An arginine on one of the target's helices is the most distinctive residue of this site: in the starting complex it meets two of the binder's aspartates, an isoleucine and an asparagine. The target is a bacterial protein of the plasmid maintenance system killer family, and the binder is an 82-residue minibinder.

Target sequence: MIISFGSKQTEQIWNGIRVKKMPIEVQKVGRRKLRMLNNSQDIADLKIPPSNRLEKLTGNLSGFYSIRINKQWRIIFQWNDGNTSKVEVIDYH

Starting binder sequence: MRISRRAVKMLFRIAMDDLIPENLKAAKIIEEILEEMTEETYAKLGEGTGKLYQLIKDLIEELKDMDNGQDIVDYAEALLKQ

Co-folded model of the target and the binder:
Amino acid sequence: MIISFGSKQTEQIWNGIRVKKMPIEVQKVGRRKLRMLNNSQDIADLKIPPSNRLEKLTGNLSGFYSIRINKQWRIIFQWNDGNTSKVEVIDYH
Amino acid sequence: MRISRRAVKMLFRIAMDDLIPENLKAAKIIEEILEEMTEETYAKLGEGTGKLYQLIKDLIEELKDMDNGQDIVDYAEALLKQ
């Protein structure tokens, strides 16, 4: 279950509120993927589809996972026992 | 490793609700998928036959040209390949 967001924009996407400077396609797919994060019980659920490109991040984002929205945009989050926290849609080019 | 039937049903319910305003035909196909999906029919998906298999193929065909449907297509394709 999502227990916190890492940005106001991500919370707006979650609530169906348009973020003006983010492509509408990214917001539509992003909201669907946020729903998937909220309902996932095992991190392995997020390996499917393979296009999610689920990965555990390193460096200054150590402790985060990411899944892709498209080639440019990702969702990053922390995972603990069925909960996701600091969930954030980011421009990752 | 096989995706659990519970997780698949949860993902398809999310997709169905999201699709109702965008592609009602696809949402109705998902409704039929959810009605057809039992432990027995889900276990037999790998055989490449049956009503559940055909409904998932129909969903892929309906969504393949939709701009924001590719992630759902990817789920459906992964199910047929597992």

That arginine is R32. The binder's helix 1 runs past it and along target R35, M36, N39 and Q41, while helix 5 reaches from R32 to target I48, P49 and S51. All structures here are computer models, and all outcomes are predicted from them rather than measured. Each trial makes one or two substitutions in the binder and is compared with the baseline, the best design so far.

## Trial 1: positions 3 and 17

The thing to know about I to Y at position 3, with D to E at position 17, is that the pair greatly strengthens the predicted interaction. Loop residue 3 rests against target I48 before and after. On helix 1, D17 has no steady partner, whereas glutamate, one methylene longer, reaches target R35 to form a salt bridge. Binder L11, I14 and A78 also gain packing against target I48, M36 and P50, respectively. The credit cannot be divided, and both substitutions enter the baseline.

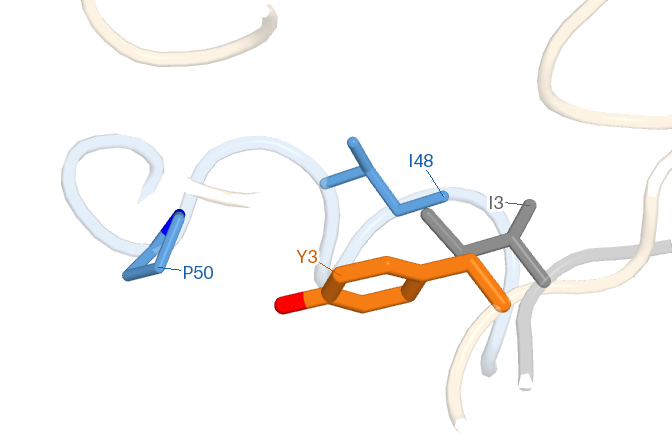
I to Y at position 3, with the old side chain gray, the new one orange, and target I48 and P50 blue. In every panel, a dashed line is a polar contact in that particular model; some don't hold up in repeat predictions, and the text doesn't count them.

## Trial 2: positions 6 and 17

The effect of R to Q at position 6 and E to I at position 17 is a large reduction in predicted binding. Binder R6 packs and hydrogen-bonds with target Q41 and pairs with target D45; glutamine keeps none of this. Isoleucine only grazes target R35. Helix 1 thus loses salt bridges at both positions, and either loss may contribute. The baseline stands.

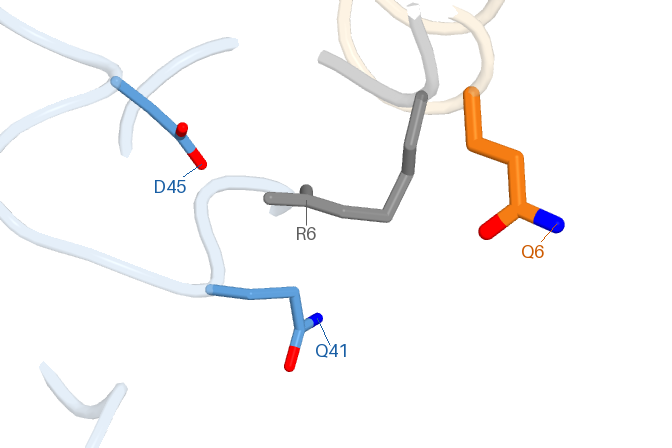
R to Q at position 6, beside target Q41 and D45.

## Trial 3: position 14

The computed verdict on I to K at position 14 is greatly reduced binding. This helix 1 isoleucine lies against target R35, M36 and N39, with a backbone hydrogen bond to R35. The lysine variant cannot be placed reliably and is dropped. Plausibly, a positive charge is unwelcome so near the target's arginines.

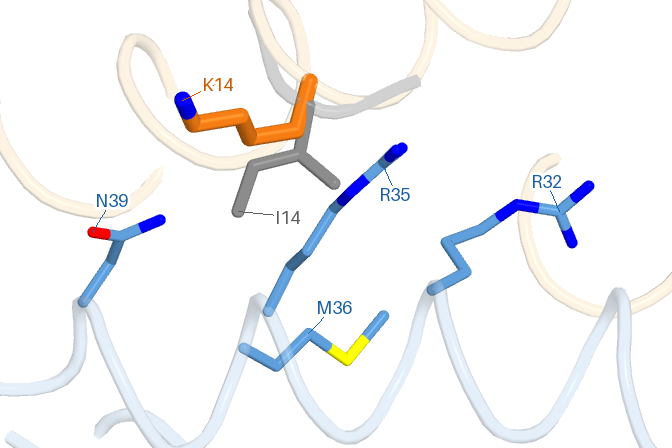
I to K at position 14, among target R32, R35, M36 and N39.

## Trial 4: positions 10 and 74

M to S at position 10, with D to S at position 74, is predicted to render the binder far less potent. In the baseline, which is retained, M10 on helix 1 leans on target N39, and D74 on helix 5 touches target P49 and hydrogen-bonds to S51. Serine may be too short for either role, but the variant's binding geometry is uncertain and neither substitution is tested alone.

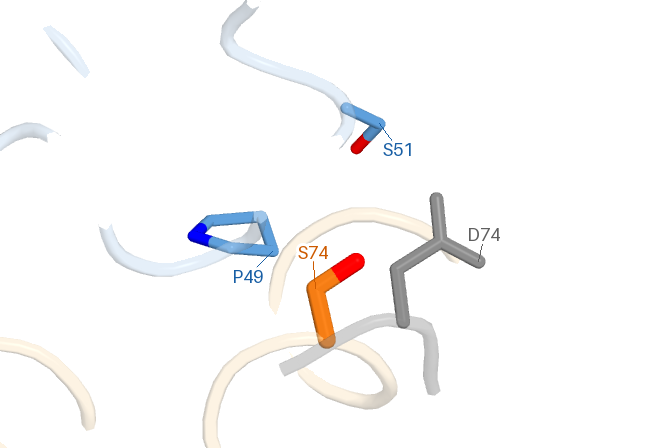
D to S at position 74 near target P49 and S51, with the variant laid onto the baseline's pose.

## Trial 5: position 14

The variant with I to W at position 14 is classed as strongly affinity-lowering in the prediction. Tryptophan still meets target R35 and N39 but loses M36, and the binder shifts. Binder D71 picks up target V29, while R6 loses its packing on target Q41 and its bridge to D45, and binder L11 leaves target I48. The indole appears too bulky for this spot, and isoleucine stays.

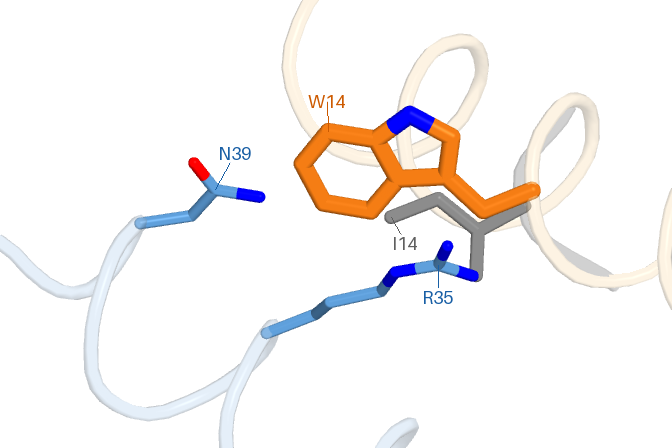
I to W at position 14 near target R35 and N39, with the old binder laid onto the new pose.

## Trial 6: position 3

Y to F at position 3 greatly weakens the modelled interaction. Both rings lie against target I48, so the contacts do not explain the loss. The side chains differ only by a hydroxyl, which suggests that this group matters, and tyrosine is kept.

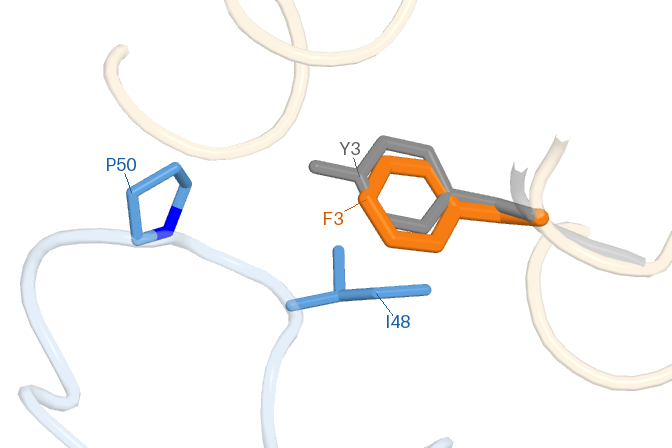
Y to F at position 3, beside target I48 and P50.

## Trial 7: position 71

The effect of D to M at position 71, judged against the baseline, is a steep fall in predicted binding. This helix 5 aspartate forms a salt bridge with target R32. Methionine can lie along the arginine but cannot complement its charge, apparently a poor exchange. Aspartate remains.

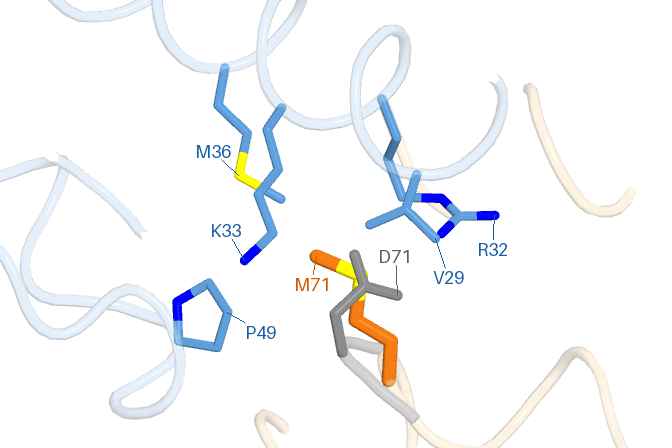
D to M at position 71, with target V29, R32, K33, M36 and P49.

## Trial 8: position 71

The verdict on D to N at position 71 is much weaker predicted binding, and the baseline holds. Asparagine has nearly the shape of aspartate but lacks the charge for a salt bridge to target R32. No dependable pose emerges, yet so conservative a substitution points to charge as the property that counts.

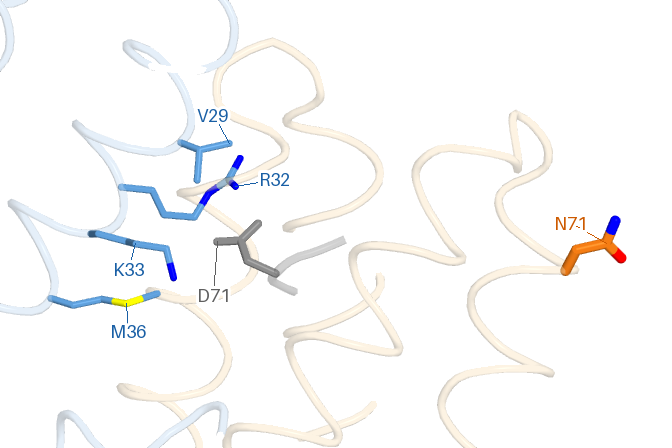
D to N at position 71, overlaid on the baseline's pose, with target V29, R32, K33 and M36.

## Trial 9: positions 7 and 68

A to E at position 7, with N to S at position 68, is expected to make the binder much less potent. The small A7 on helix 1 fits against target D45; glutamate brings a like charge close to it. Binder R6 loses its bridge to D45 and its packing on target Q41, and binder L11 parts from target I48. Loop residue 68 keeps its backbone hydrogen bond to target R32. Repulsion is a likely cause, though not an isolated one, and neither substitution is kept.

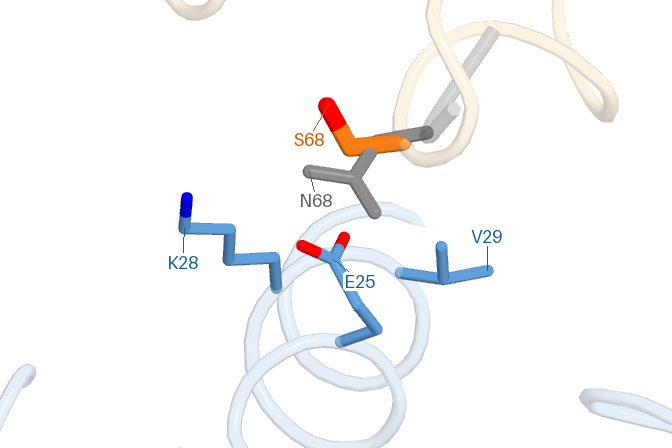
N to S at position 68, near target E25, K28 and V29.

## Trial 10: position 69

The variant with G to F at position 69 is predicted to be affinity-enhancing. Glycine in this loop makes no lasting contact, whereas phenylalanine settles against target R32, and the neighboring binder N68 gains packing on target E25. Aromatic rings suit arginine's flat, positively charged end, which may account for the gain. F69 joins the baseline.

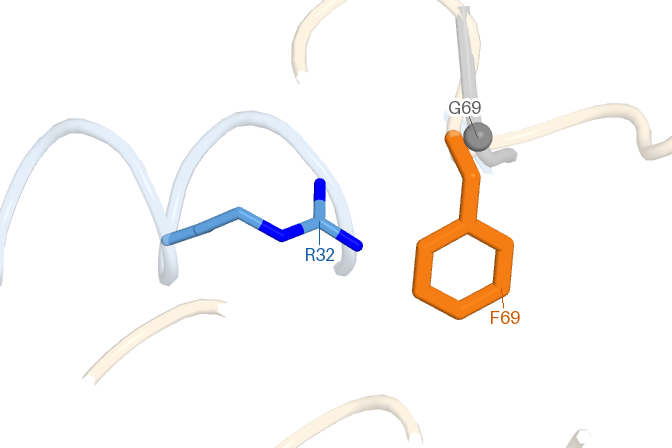
G to F at position 69, beside target R32.

## Trial 11: positions 6 and 79

Together, R to Y at position 6 and L to G at position 79 sharply weaken the predicted interaction. Tyrosine still touches target Q41 and finds a hydrogen bond to the backbone of N39, but gives up the hydrogen bond to Q41 and the bridge to D45. Glycine removes the leucine's contact with target I48, and binder A78 loses target P50. Glycine may also loosen helix 5, although the two substitutions cannot be judged separately. Both are discarded.

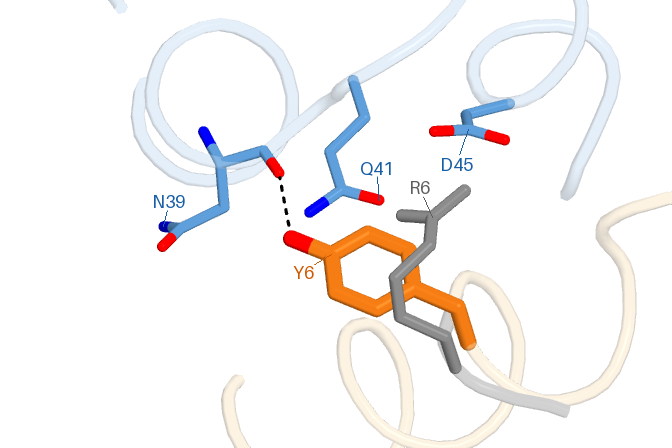
R to Y at position 6, with target N39, Q41 and D45.

## Trial 12: position 75

The effect of Y to L at position 75 on computed binding is an improvement. On helix 5, tyrosine spans target I48 and P49, while leucine touches only P49. Binder N68 gains contact with target V29, and binder R6 loses its hydrogen bond to target Q41. These contacts do not clearly explain the gain; perhaps the smaller side chain lets the helix seat better. L75 is carried forward.

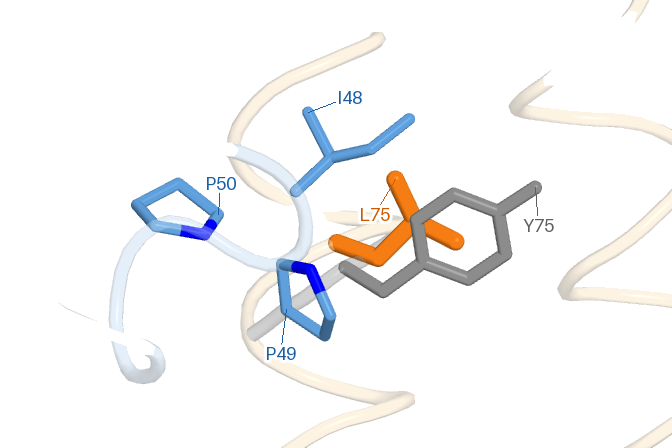
Y to L at position 75, with target I48, P49 and P50.

## Trial 13: position 17

For E to S at position 17, the modelled verdict is greatly reduced binding. Serine has neither the reach nor the charge to replace the salt bridge to target R35. That is the probable cause, although the variant's placement is uncertain. Glutamate stays.

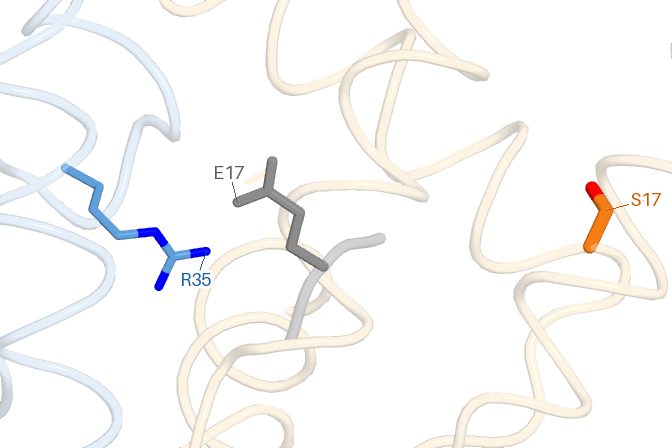
E to S at position 17 beside target R35, with the variant superimposed on the baseline's pose.

## Trial 14: position 69

F to L at position 69 renders the binder far less potent in the prediction, and phenylalanine is retained. With no trustworthy pose for the variant, the reason is an inference: target R32 seems to favor a flat aromatic face over a branched aliphatic one.

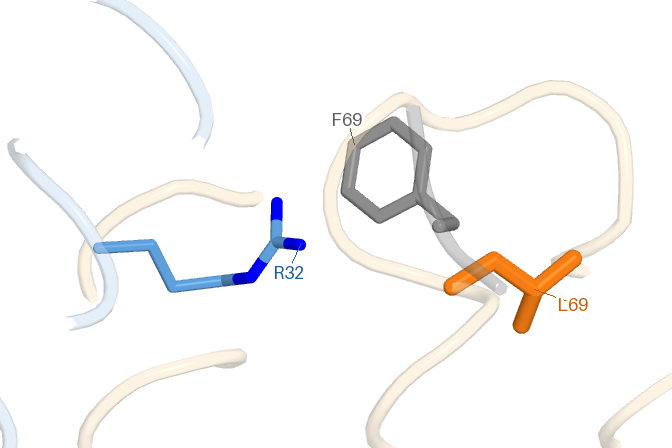
F to L at position 69, next to target R32.

## Trial 15: positions 6 and 68

The variant with R to A at position 6 and N to M at position 68 is computed to be roughly affinity-preserving. Alanine gives up target Q41 and D45. Methionine keeps the contact with target E25 and the backbone hydrogen bond to R32, and trades V29 for K28. Binder D74 gains packing on target P49 and P50 and a hydrogen bond to the S51 backbone. Either R6 is dispensable or these gains offset its loss. The baseline is unchanged.

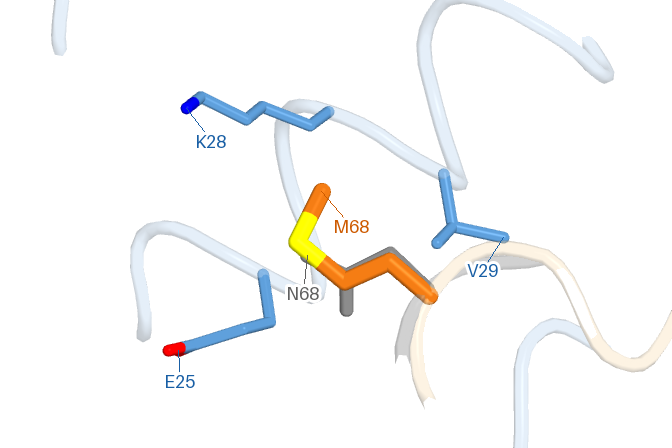
N to M at position 68, near target E25, K28 and V29.

## Trial 16: position 72

I to M at position 72 leaves the predicted interaction about as it is. This helix 5 isoleucine only brushes target R32, and methionine has no steady partner, so there seems little to lose. Binder D74 gains contacts with target P49 and the S51 backbone without evident benefit. The baseline keeps isoleucine.

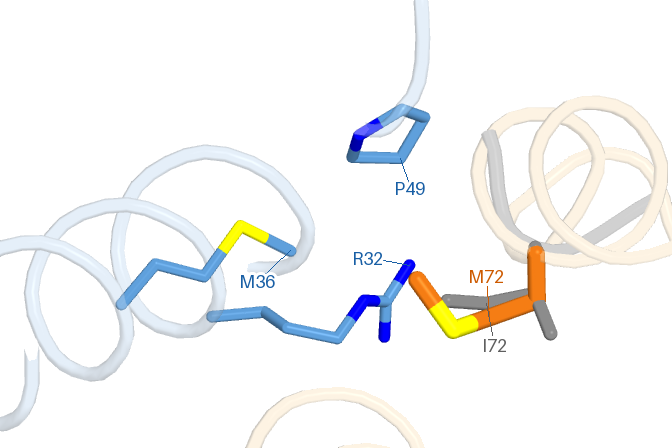
I to M at position 72, with target R32, M36 and P49.

## Trial 17: positions 4 and 72

The combined effect of S to A at position 4 and I to R at position 72 is a large drop in expected binding. Loop residue S4 has no regular target contact, I72 is marginal, and the variant cannot be positioned with confidence. A new arginine near target R32 could be repelled, but a cost from changing the loop cannot be excluded. Neither substitution is adopted.

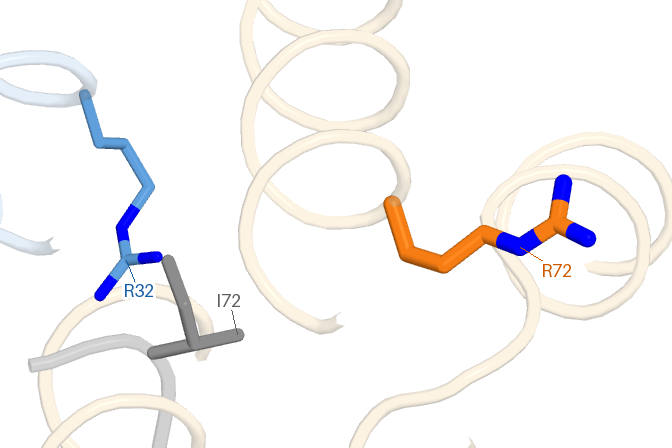
I to R at position 72 beside target R32, with the variant laid onto the baseline's pose.

## Trial 18: positions 4 and 14

The verdict on S to R at position 4, with I to D at position 14, is much poorer predicted binding. Binder R4 forms salt bridges with target D42 and D45, and binder D14 forms one with target R35. However, position 14 no longer packs against target R32 and M36, and binder E17 loses its own bridge to R35. The new ion pairs apparently fail to repay those losses, and the baseline stands.

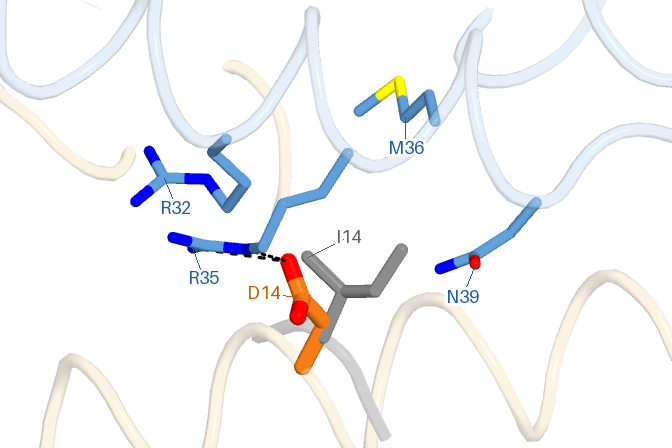
I to D at position 14, among target R32, R35, M36 and N39.

## Trial 19: position 71

D to V at position 71 is predicted to leave the binder far less potent. In this baseline the aspartate bridges both target R32 and K33, which valine cannot do. The variant has no well-defined pose and is set aside, but its result agrees with those for methionine and asparagine in suggesting a need for negative charge.

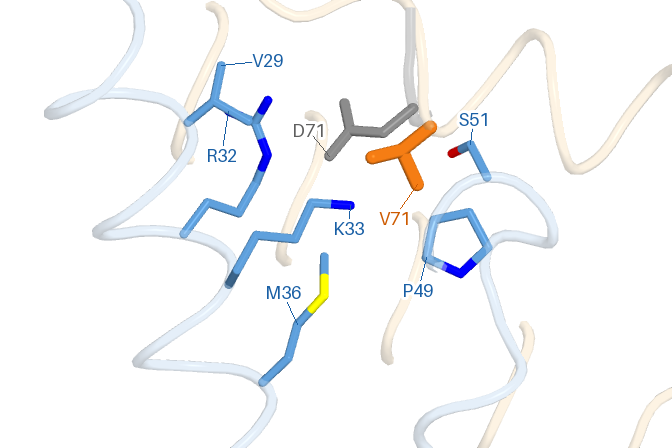
D to V at position 71, overlaid on the baseline's pose, with target V29, R32, K33, M36, P49 and S51.

## The best design and the site's preferences

The best design of the series is the variant from trial 12. It carries I to Y at position 3, D to E at position 17, G to F at position 69 and Y to L at position 75. Its predicted binding is far better than that of the start, and its interface is modelled with confidence.

Final binder sequence: MRYSRRAVKMLFRIAMEDLIPENLKAAKIIEEILEEMTEETYAKLGEGTGKLYQLIKDLIEELKDMDNFQDIVDLAEALLKQ

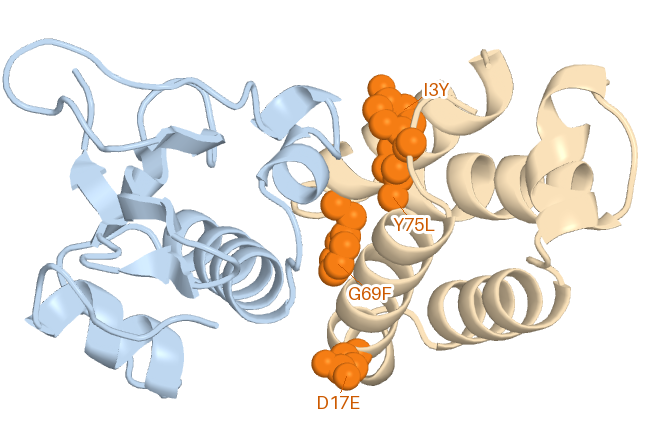
The whole final complex, with the target pale blue, the binder pale orange, and side chains that differ from the start as orange spheres.

The predictions favor a binder that meets the target's basic helix with both carboxylates and packing. Binder D71 pairs with target R32 and K33, binder E17 with R35, and the untested binder D18 with both arginines. Alongside these charges, the preferred side chains are an aromatic ring at position 69, against R32, and a compact hydrophobic isoleucine at position 14, against R32, R35 and M36.

The target's nonpolar patch at I48, P49 and P50 is best served by tyrosine at binder position 3 and leucine at 75, with further packing from binder L11 and A78. There is some latitude elsewhere: position 72 accepts methionine, and alanine at 6 is tolerated together with methionine at 68.

The predictions disfavor neutral replacements at 17 or 71, charge or great bulk at 14, and removal of the hydroxyl at 3 or the ring at 69. On the weaker evidence of paired substitutions, they also caution against an acid at 7, serines at 10 and 74, arginine at 72 and glycine at 79.